# Side-chain swaps in an antibody Fv against a cupin type-2 domain-containing protein

Target, a cupin type-2 domain-containing protein: MTSHPAEPAAARARPADELASSLKRTEVQHSSSSIPGRDIVQVLTEIPVGVESGWHFHPGEEVGYIMSGTVQMQIRGQDTLILDAGDGFLIPPRTPHNALDLGPGTGRMLSTYIVEVGEPVATLVT

Starting Fv, with heavy (HC) and light (LC) chains each numbered sequentially: VH: QVQLVQSGAEVKKPGASVKVSCKAFGYTSTLATIHWVRQAPGQGLEWVGWILLKFGTTRYAQKFQGRVTMTRDTSISTAYMELSRLRSDDTAVYYCARQDLKDPNGRYSWGQGTMVTVSS VL: DIQMTQSPSSVSASVGDRVTIACQASQYVDDYLNWYQQRPGKAPQLLIYKASNLESGVPSRFSGSGSGTDFTLTINSLQPEDFATYYCQQSLRRPWTFGGGTKLEIK

The two are predicted to dock like this:
Amino acid sequence: MTSHPAEPAAARARPADELASSLKRTEVQHSSSSIPGRDIVQVLTEIPVGVESGWHFHPGEEVGYIMSGTVQMQIRGQDTLILDAGDGFLIPPRTPHNALDLGPGTGRMLSTYIVEVGEPVATLVT
Amino acid sequence: QVQLVQSGAEVKKPGASVKVSCKAFGYTSTLATIHWVRQAPGQGLEWVGWILLKFGTTRYAQKFQGRVTMTRDTSISTAYMELSRLRSDDTAVYYCARQDLKDPNGRYSWGQGTMVTVSS
Amino acid sequence: DIQMTQSPSSVSASVGDRVTIACQASQYVDDYLNWYQQRPGKAPQLLIYKASNLESGVPSRFSGSGSGTDFTLTINSLQPEDFATYYCQQSLRRPWTFGGGTKLEIK
């Protein structure tokens, strides 16, 4: 089996993650998917109490898990979720959503994105 | 410290509705939740629901679904709980309790309580 | 929802006694556990927050301990004004739930 593409990351530069300026986001892993045209990106996101992510979307599914805190998740076209530590969530492709940490303490979530190659992982809605 | 002042006692007949208000003084941030908790005579504390002031997001205990509505008017720092189709077993003291999301201690500030009596 | 179980449901004790009240959470709540005192006809008053911290103005005869799922409120040298009902309450996950209460009666 050939390894994942040897193409330098800079030549296929990942578009900027628009959430990183307001939230602490730590990329855990970034790999090609076995689904053609998709990457698997896993990110640990930390949201301070009372802070909103801002409305944004992803070019693929976000499958997430709340590690700590309580997160209000507003999802366009859906009822608002209140997610505690231990809860999972799924954001459909290109669906605007906004996270707010209700506490206690910093909201922490592990998100796995299954996203289109060459697209930014997160895009803020203006 | 925030002080909460609730509306006065109410006497209602079965089938009526009651609307209790809870006005906050001192600190008025919308990054807070208001919980409504009731206590029937001689009983423990029973959670009714909560409202997140910034967005008006609500959650109600299942036994009150369809009968309770929680609202707020952030311009006057006031939260409301309306309970409809009252029954005699809704007789209780109704408390509001505020928790600011950024309070490092996670403490409630309690209102003085509003007695609601439901009788024929 | 996290169920909070208090024991005992009531206790009779004499002035000067030590009283211990237990509270158990059905799930991990870290140290996000509060204790309230409710005197007859009054709103609940915070005694202990974050499991072991005394609220301002609370006498030092009150203490709290525990973490995770098992918590204890202790009243040393019981006084007549301590006649009240005591509630534990977890504040980790919404809805923030209460124990059933412990009624403390002075002999």

All structures and outcomes reported here were predicted by computation, and none was measured.

1. The HC Y108I swap replaced a CDR-H3 tyrosine that had no persistent contact with the target. Versus the starting Fv, the variant was predicted to bind better, and it became the parent, the design on which further swaps were made. HC Ile108 made no lasting contact either, and LC Arg93 lost its hydrogen bond to the backbone of target Ala85, so the contacts did not explain the gain.

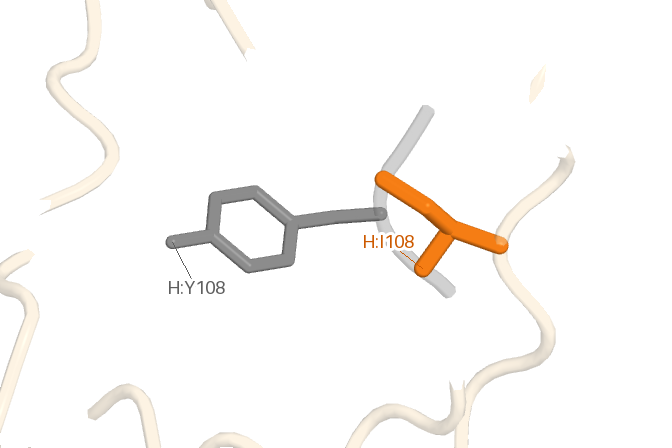
HC Y108I, with the old side chain gray and the new one orange; target residues, blue in other close-ups, are too distant to appear. Here and below, any dashes link polar atoms that lie close in one sampled model; some don't hold up in repeat predictions, and the text doesn't count them.

2. LC L92S and R94D changed CDR-L3, where Leu92 had rested against target Pro104 and Arg94 had hydrogen-bonded to the backbone of target Leu102 and Gly103. The variant was predicted to associate far more readily than the parent, and both swaps were kept. LC Ser92 only grazed target Pro104 and LC Asp94 had no stable partner, but HC Lys102 gained a hydrogen bond to the backbone of target Gly50. Shorter side chains may have let CDR-H3 settle against the target, although neither swap was tested alone.

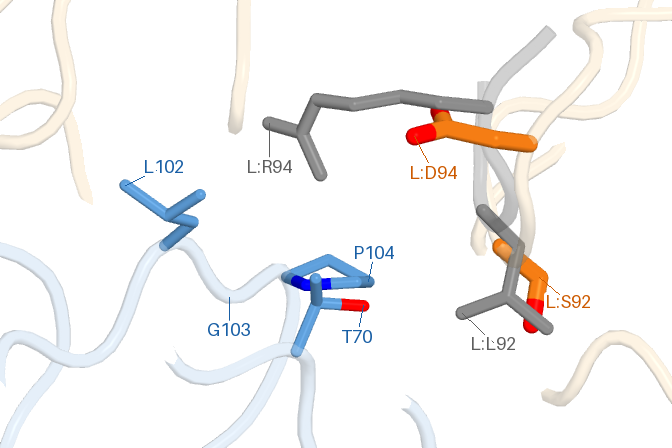
LC L92S and R94D with target Thr70, Leu102, Gly103 and Pro104.

3. HC P104K replaced a CDR-H3 proline with no regular target contact, and LC R93K replaced an arginine that brushed target Ala85. Upon these swaps, the complex was predicted to form far less readily, and the parent was retained. The Fv adopted a different pose, with HC Lys104 against target Asp79 and LC Lys93 against target Glu52. Losing the proline may have loosened CDR-H3, or the lysines may have favored other acidic partners.

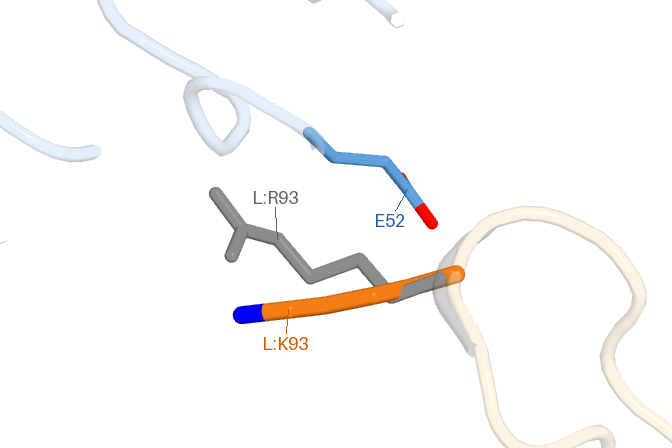
LC R93K beside target Glu52, with the parent laid onto the new pose.

4. HC F55S removed a CDR-H2 ring that lay against target Glu52, Gln74 and Leu100. Versus the parent, the variant was predicted to bind far worse and was dropped. No reliable binding pose emerged. Serine was probably too small and polar to cover the leucine and the aliphatic stems of the other two residues.

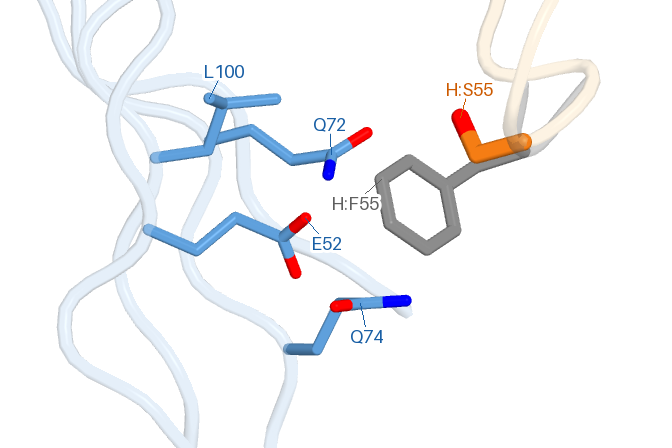
HC F55S laid onto the parent's pose, with target Glu52, Gln72, Gln74 and Leu100.

5. HC L52W enlarged a CDR-H2 residue that touched target Leu102. This variant was expected to associate far less readily than the parent and was not kept. Its placement on the target was uncertain. The rigid indole probably did not fit a space suited to a contact between two leucines.

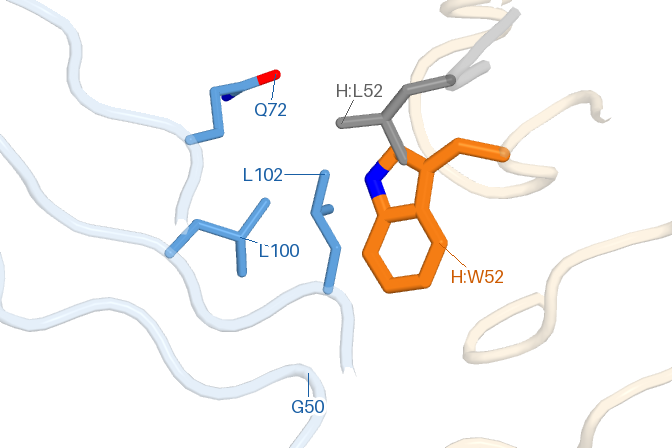
HC L52W with target Gly50, Gln72, Leu100 and Leu102.

6. HC R59F was paired with LC Y32H. In CDR-H2, Arg59 had lain against target Ile82, hydrogen-bonded to its backbone and formed a salt bridge with target Asp84; in CDR-L1, Tyr32 had covered target Pro104. With both swaps, the modelled complex formed far less readily, and the parent stood. No dependable pose was found. Phenylalanine could supply neither polar interaction, and histidine offered the proline a smaller ring, so either swap could have been responsible.

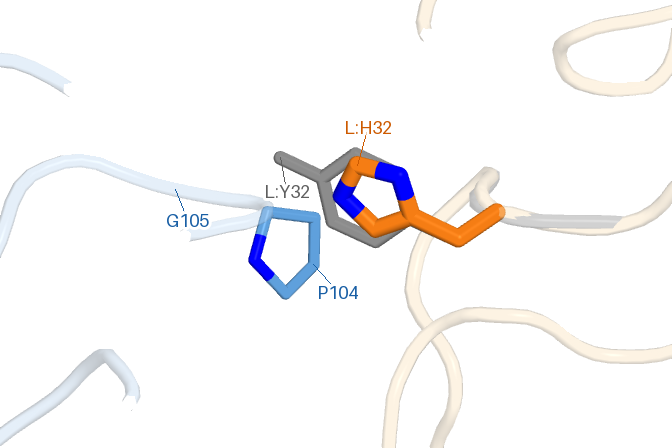
LC Y32H laid onto the parent's pose, with target Pro104 and Gly105.

7. LC S91G and S92K replaced two CDR-L3 serines that lightly touched target Pro104. Relative to the parent, predicted binding was far worse, and the variant was discarded. The pose shifted, placing LC Lys92 against target Trp55 and near the like charge of target Arg76. A long, positive side chain may have been unsuitable at LC position 92, but its effect was not separated from that of the glycine.

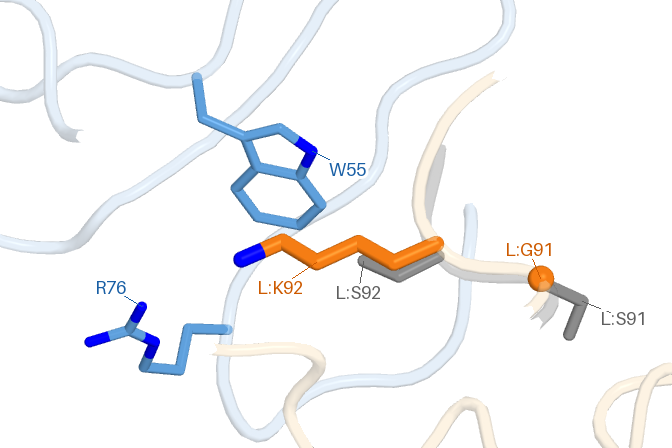
LC S91G and S92K with target Trp55 and Arg76, the parent laid onto the new pose.

8. This variant combined HC L31N, HC F55I and LC Y32H. Leu31 in CDR-H1 had skimmed target Gly50, HC Phe55 had covered target Glu52, Gln74 and Leu100, and LC Tyr32 had met target Pro104. It was predicted to associate far less readily than the parent and was set aside. It could not be placed with confidence. Both aromatic positions had also changed in earlier unfavorable variants, which made them plausible causes without clearing HC L31N.

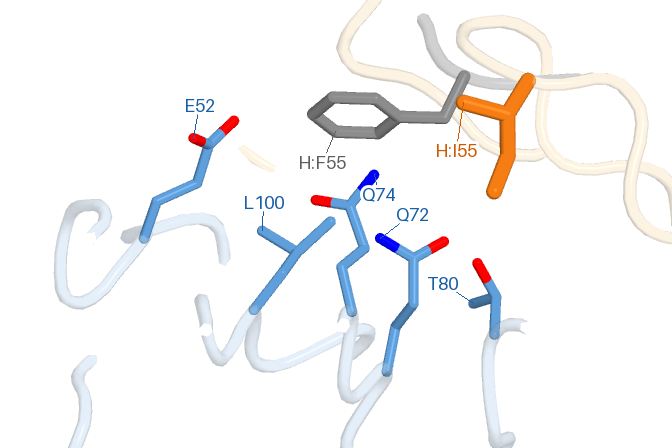
HC F55I with target Glu52, Gln72, Gln74, Thr80 and Leu100.

9. HC L101Y altered a CDR-H3 leucine that sat against target Gly50 and Leu102. Upon this swap, the complex was computed to form far less readily, so the leucine stayed. The variant had no well-defined pose. Because glycine lets a neighbor approach the backbone closely, there may have been little room for a longer, flat side chain.

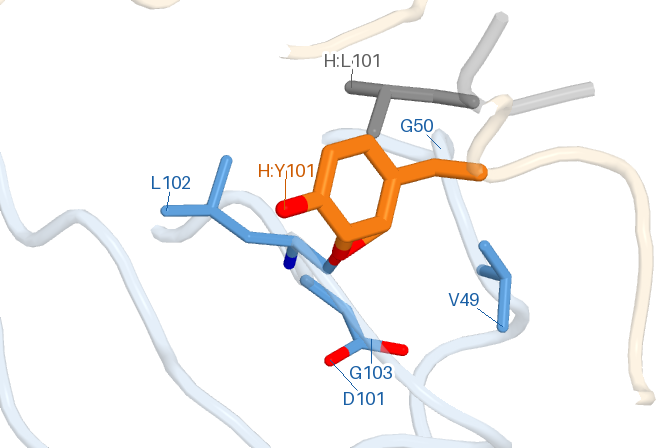
HC L101Y with target Val49, Gly50, Asp101, Leu102 and Gly103.

10. HC T57I and K102P were made together. Thr57 in CDR-H2 had hydrogen-bonded to target Gln72 and nestled against it and target Ile82, while HC Lys102 had bonded to the backbone of target Gly50. Versus the parent, the pair was predicted to bind far worse and was not carried forward. No trustworthy pose resulted. Loss of either hydrogen bond, or a proline-imposed change in CDR-H3 shape, could have contributed.

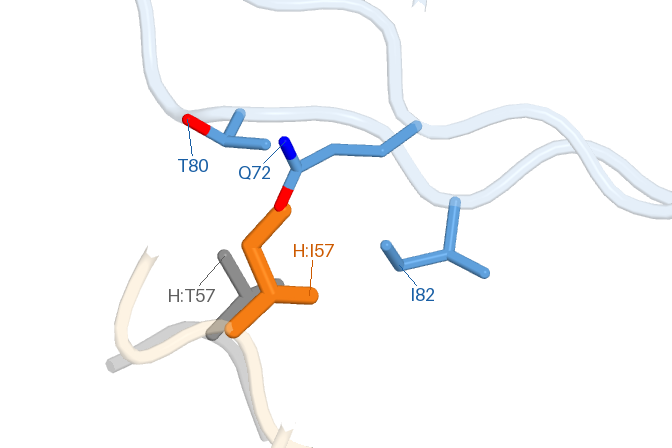
HC T57I from the double variant, laid onto the parent's pose, with target Gln72, Thr80 and Ile82.

11. HC T57I alone replaced the threonine beside target Gln72 and Ile82. The variant was expected to associate far less readily than the parent, which remained in place. Again the pose was unresolved. This swap was therefore sufficient for a large predicted loss, probably because isoleucine added bulk and lacked the hydroxyl that suited target Gln72.

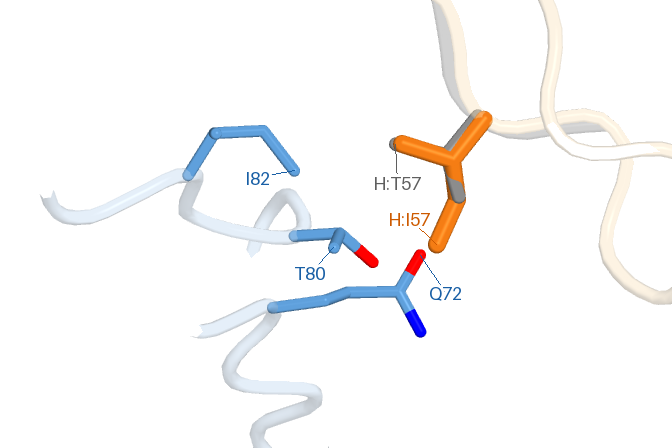
HC T57I alone, laid onto the parent's pose, with target Gln72, Thr80 and Ile82.

12. HC T57V changed the same partner of target Gln72, and HC Q99K changed a CDR-H3 residue with no sustained target contact. After these swaps, the predicted complex formed far less readily, and neither was kept. In an altered pose, HC Val57 met target Val49, while HC Lys99 found no steady partner. Valine has nearly the shape of threonine, which pointed to the missing hydroxyl, although the added charge may also have mattered.

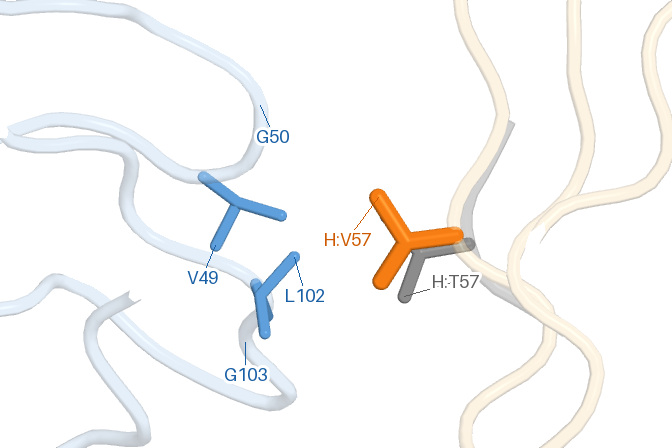
HC T57V with target Val49, Gly50, Leu102 and Gly103, the parent laid onto the new pose.

13. HC L101F replaced the leucine against target Gly50 and Leu102, and LC S91T replaced a serine at the edge of target Pro104. Compared with the parent, computed binding was far worse, and the variant was dropped. No convincing pose was obtained. The result agreed with HC L101Y in suggesting that a ring fitted poorly there, though a cost from LC S91T could not be excluded.

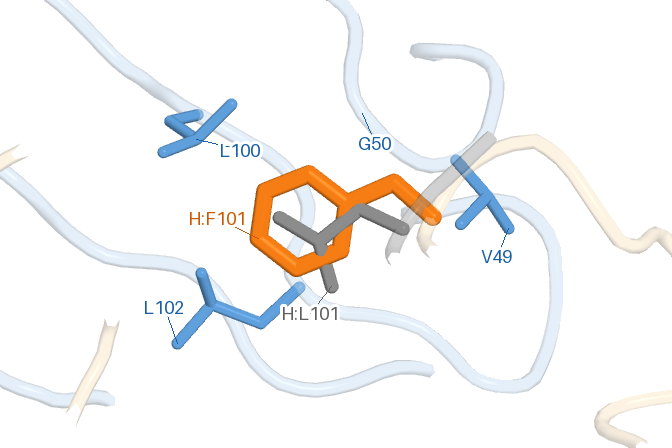
HC L101F with target Val49, Gly50, Leu100 and Leu102.

14. HC T57N put an amide in place of the threonine that contacted target Gln72 and Ile82. The variant was predicted to associate far less readily than the parent, and threonine was retained. Its pose was uncertain. Since asparagine can also form hydrogen bonds, polarity alone seemed insufficient, and the site probably favored a hydroxyl held on a short, branched side chain.

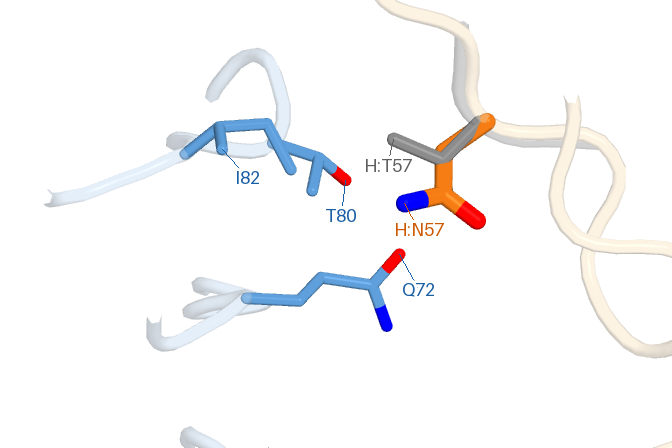
HC T57N laid onto the parent's pose, with target Gln72, Thr80 and Ile82.

15. HC T30D, HC Q99L and LC S91G were combined. Neither Thr30 in CDR-H1 nor Gln99 in CDR-H3 had consistently touched the target, and LC Ser91 had only grazed target Pro104. Upon these swaps, the complex was predicted to form more readily, and all three were kept. HC Asp30 and Leu99 made no lasting contact and LC Gly91 remained marginal, leaving the gain unexplained. Tolerance of the glycine here suggested that LC S92K had been the main liability in variant 7.

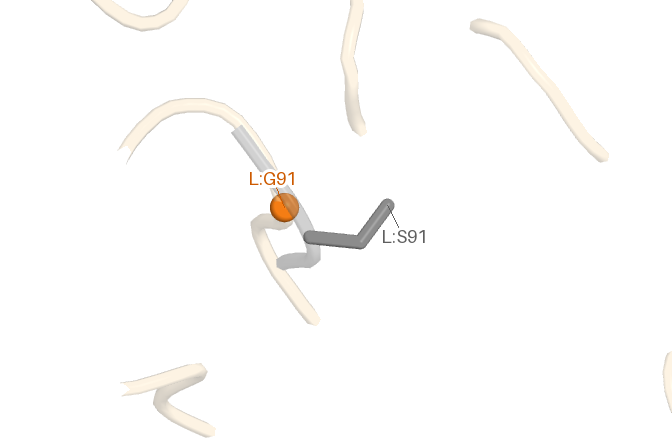
LC S91G, with no target residue near enough to be drawn.

Variant 15 was the best design overall and was predicted to bind far better than the starting Fv, with a confidently modelled interface. It carried HC T30D, Q99L and Y108I, and LC S91G, L92S and R94D.

Final sequence: VH: QVQLVQSGAEVKKPGASVKVSCKAFGYTSDLATIHWVRQAPGQGLEWVGWILLKFGTTRYAQKFQGRVTMTRDTSISTAYMELSRLRSDDTAVYYCARLDLKDPNGRISWGQGTMVTVSS VL: DIQMTQSPSSVSASVGDRVTIACQASQYVDDYLNWYQQRPGKAPQLLIYKASNLESGVPSRFSGSGSGTDFTLTINSLQPEDFATYYCQQGSRDPWTFGGGTKLEIK

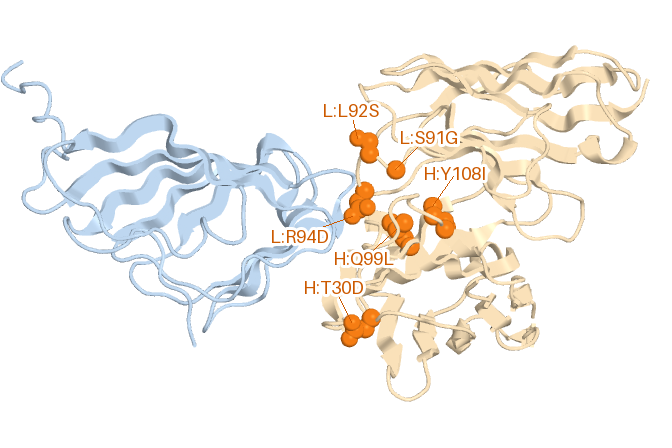
The final complex, with the target pale blue, the Fv pale orange and side chains that differ from the start as orange spheres.

Overall, the predictions favored a binder whose CDR-H2 covered the target's strands. HC Trp50 lay on target Ile82 and Leu102, a compact HC Leu52 on target Leu102, and an aromatic HC Phe55 on target Gln74, Leu100 and the loop residue Glu52. Matched polar groups accompanied this hydrophobic patch: the HC Thr57 hydroxyl for target Gln72, and positive HC Lys54 and Arg59 for target Glu52 and Asp84, respectively. At the target's loops, an aliphatic HC Leu101 spanned Val49, Gly50 and the nearby Leu102, LC Tyr32 covered target Pro104, and LC Arg93 bonded to the backbone of target Ala85. HC Trp50 and Lys54 were never varied, and HC Arg59, LC Tyr32 and LC Arg93 changed only alongside other swaps.

The predictions argued against tryptophan at HC 52, loss of the ring at HC 55, replacement of threonine at HC 57, rings at HC 101 and, less certainly, lysine at LC 92. They favored keeping the central contacts intact and adjusting the periphery, most clearly with the shorter pairing of serine and aspartate at LC 92 and 94.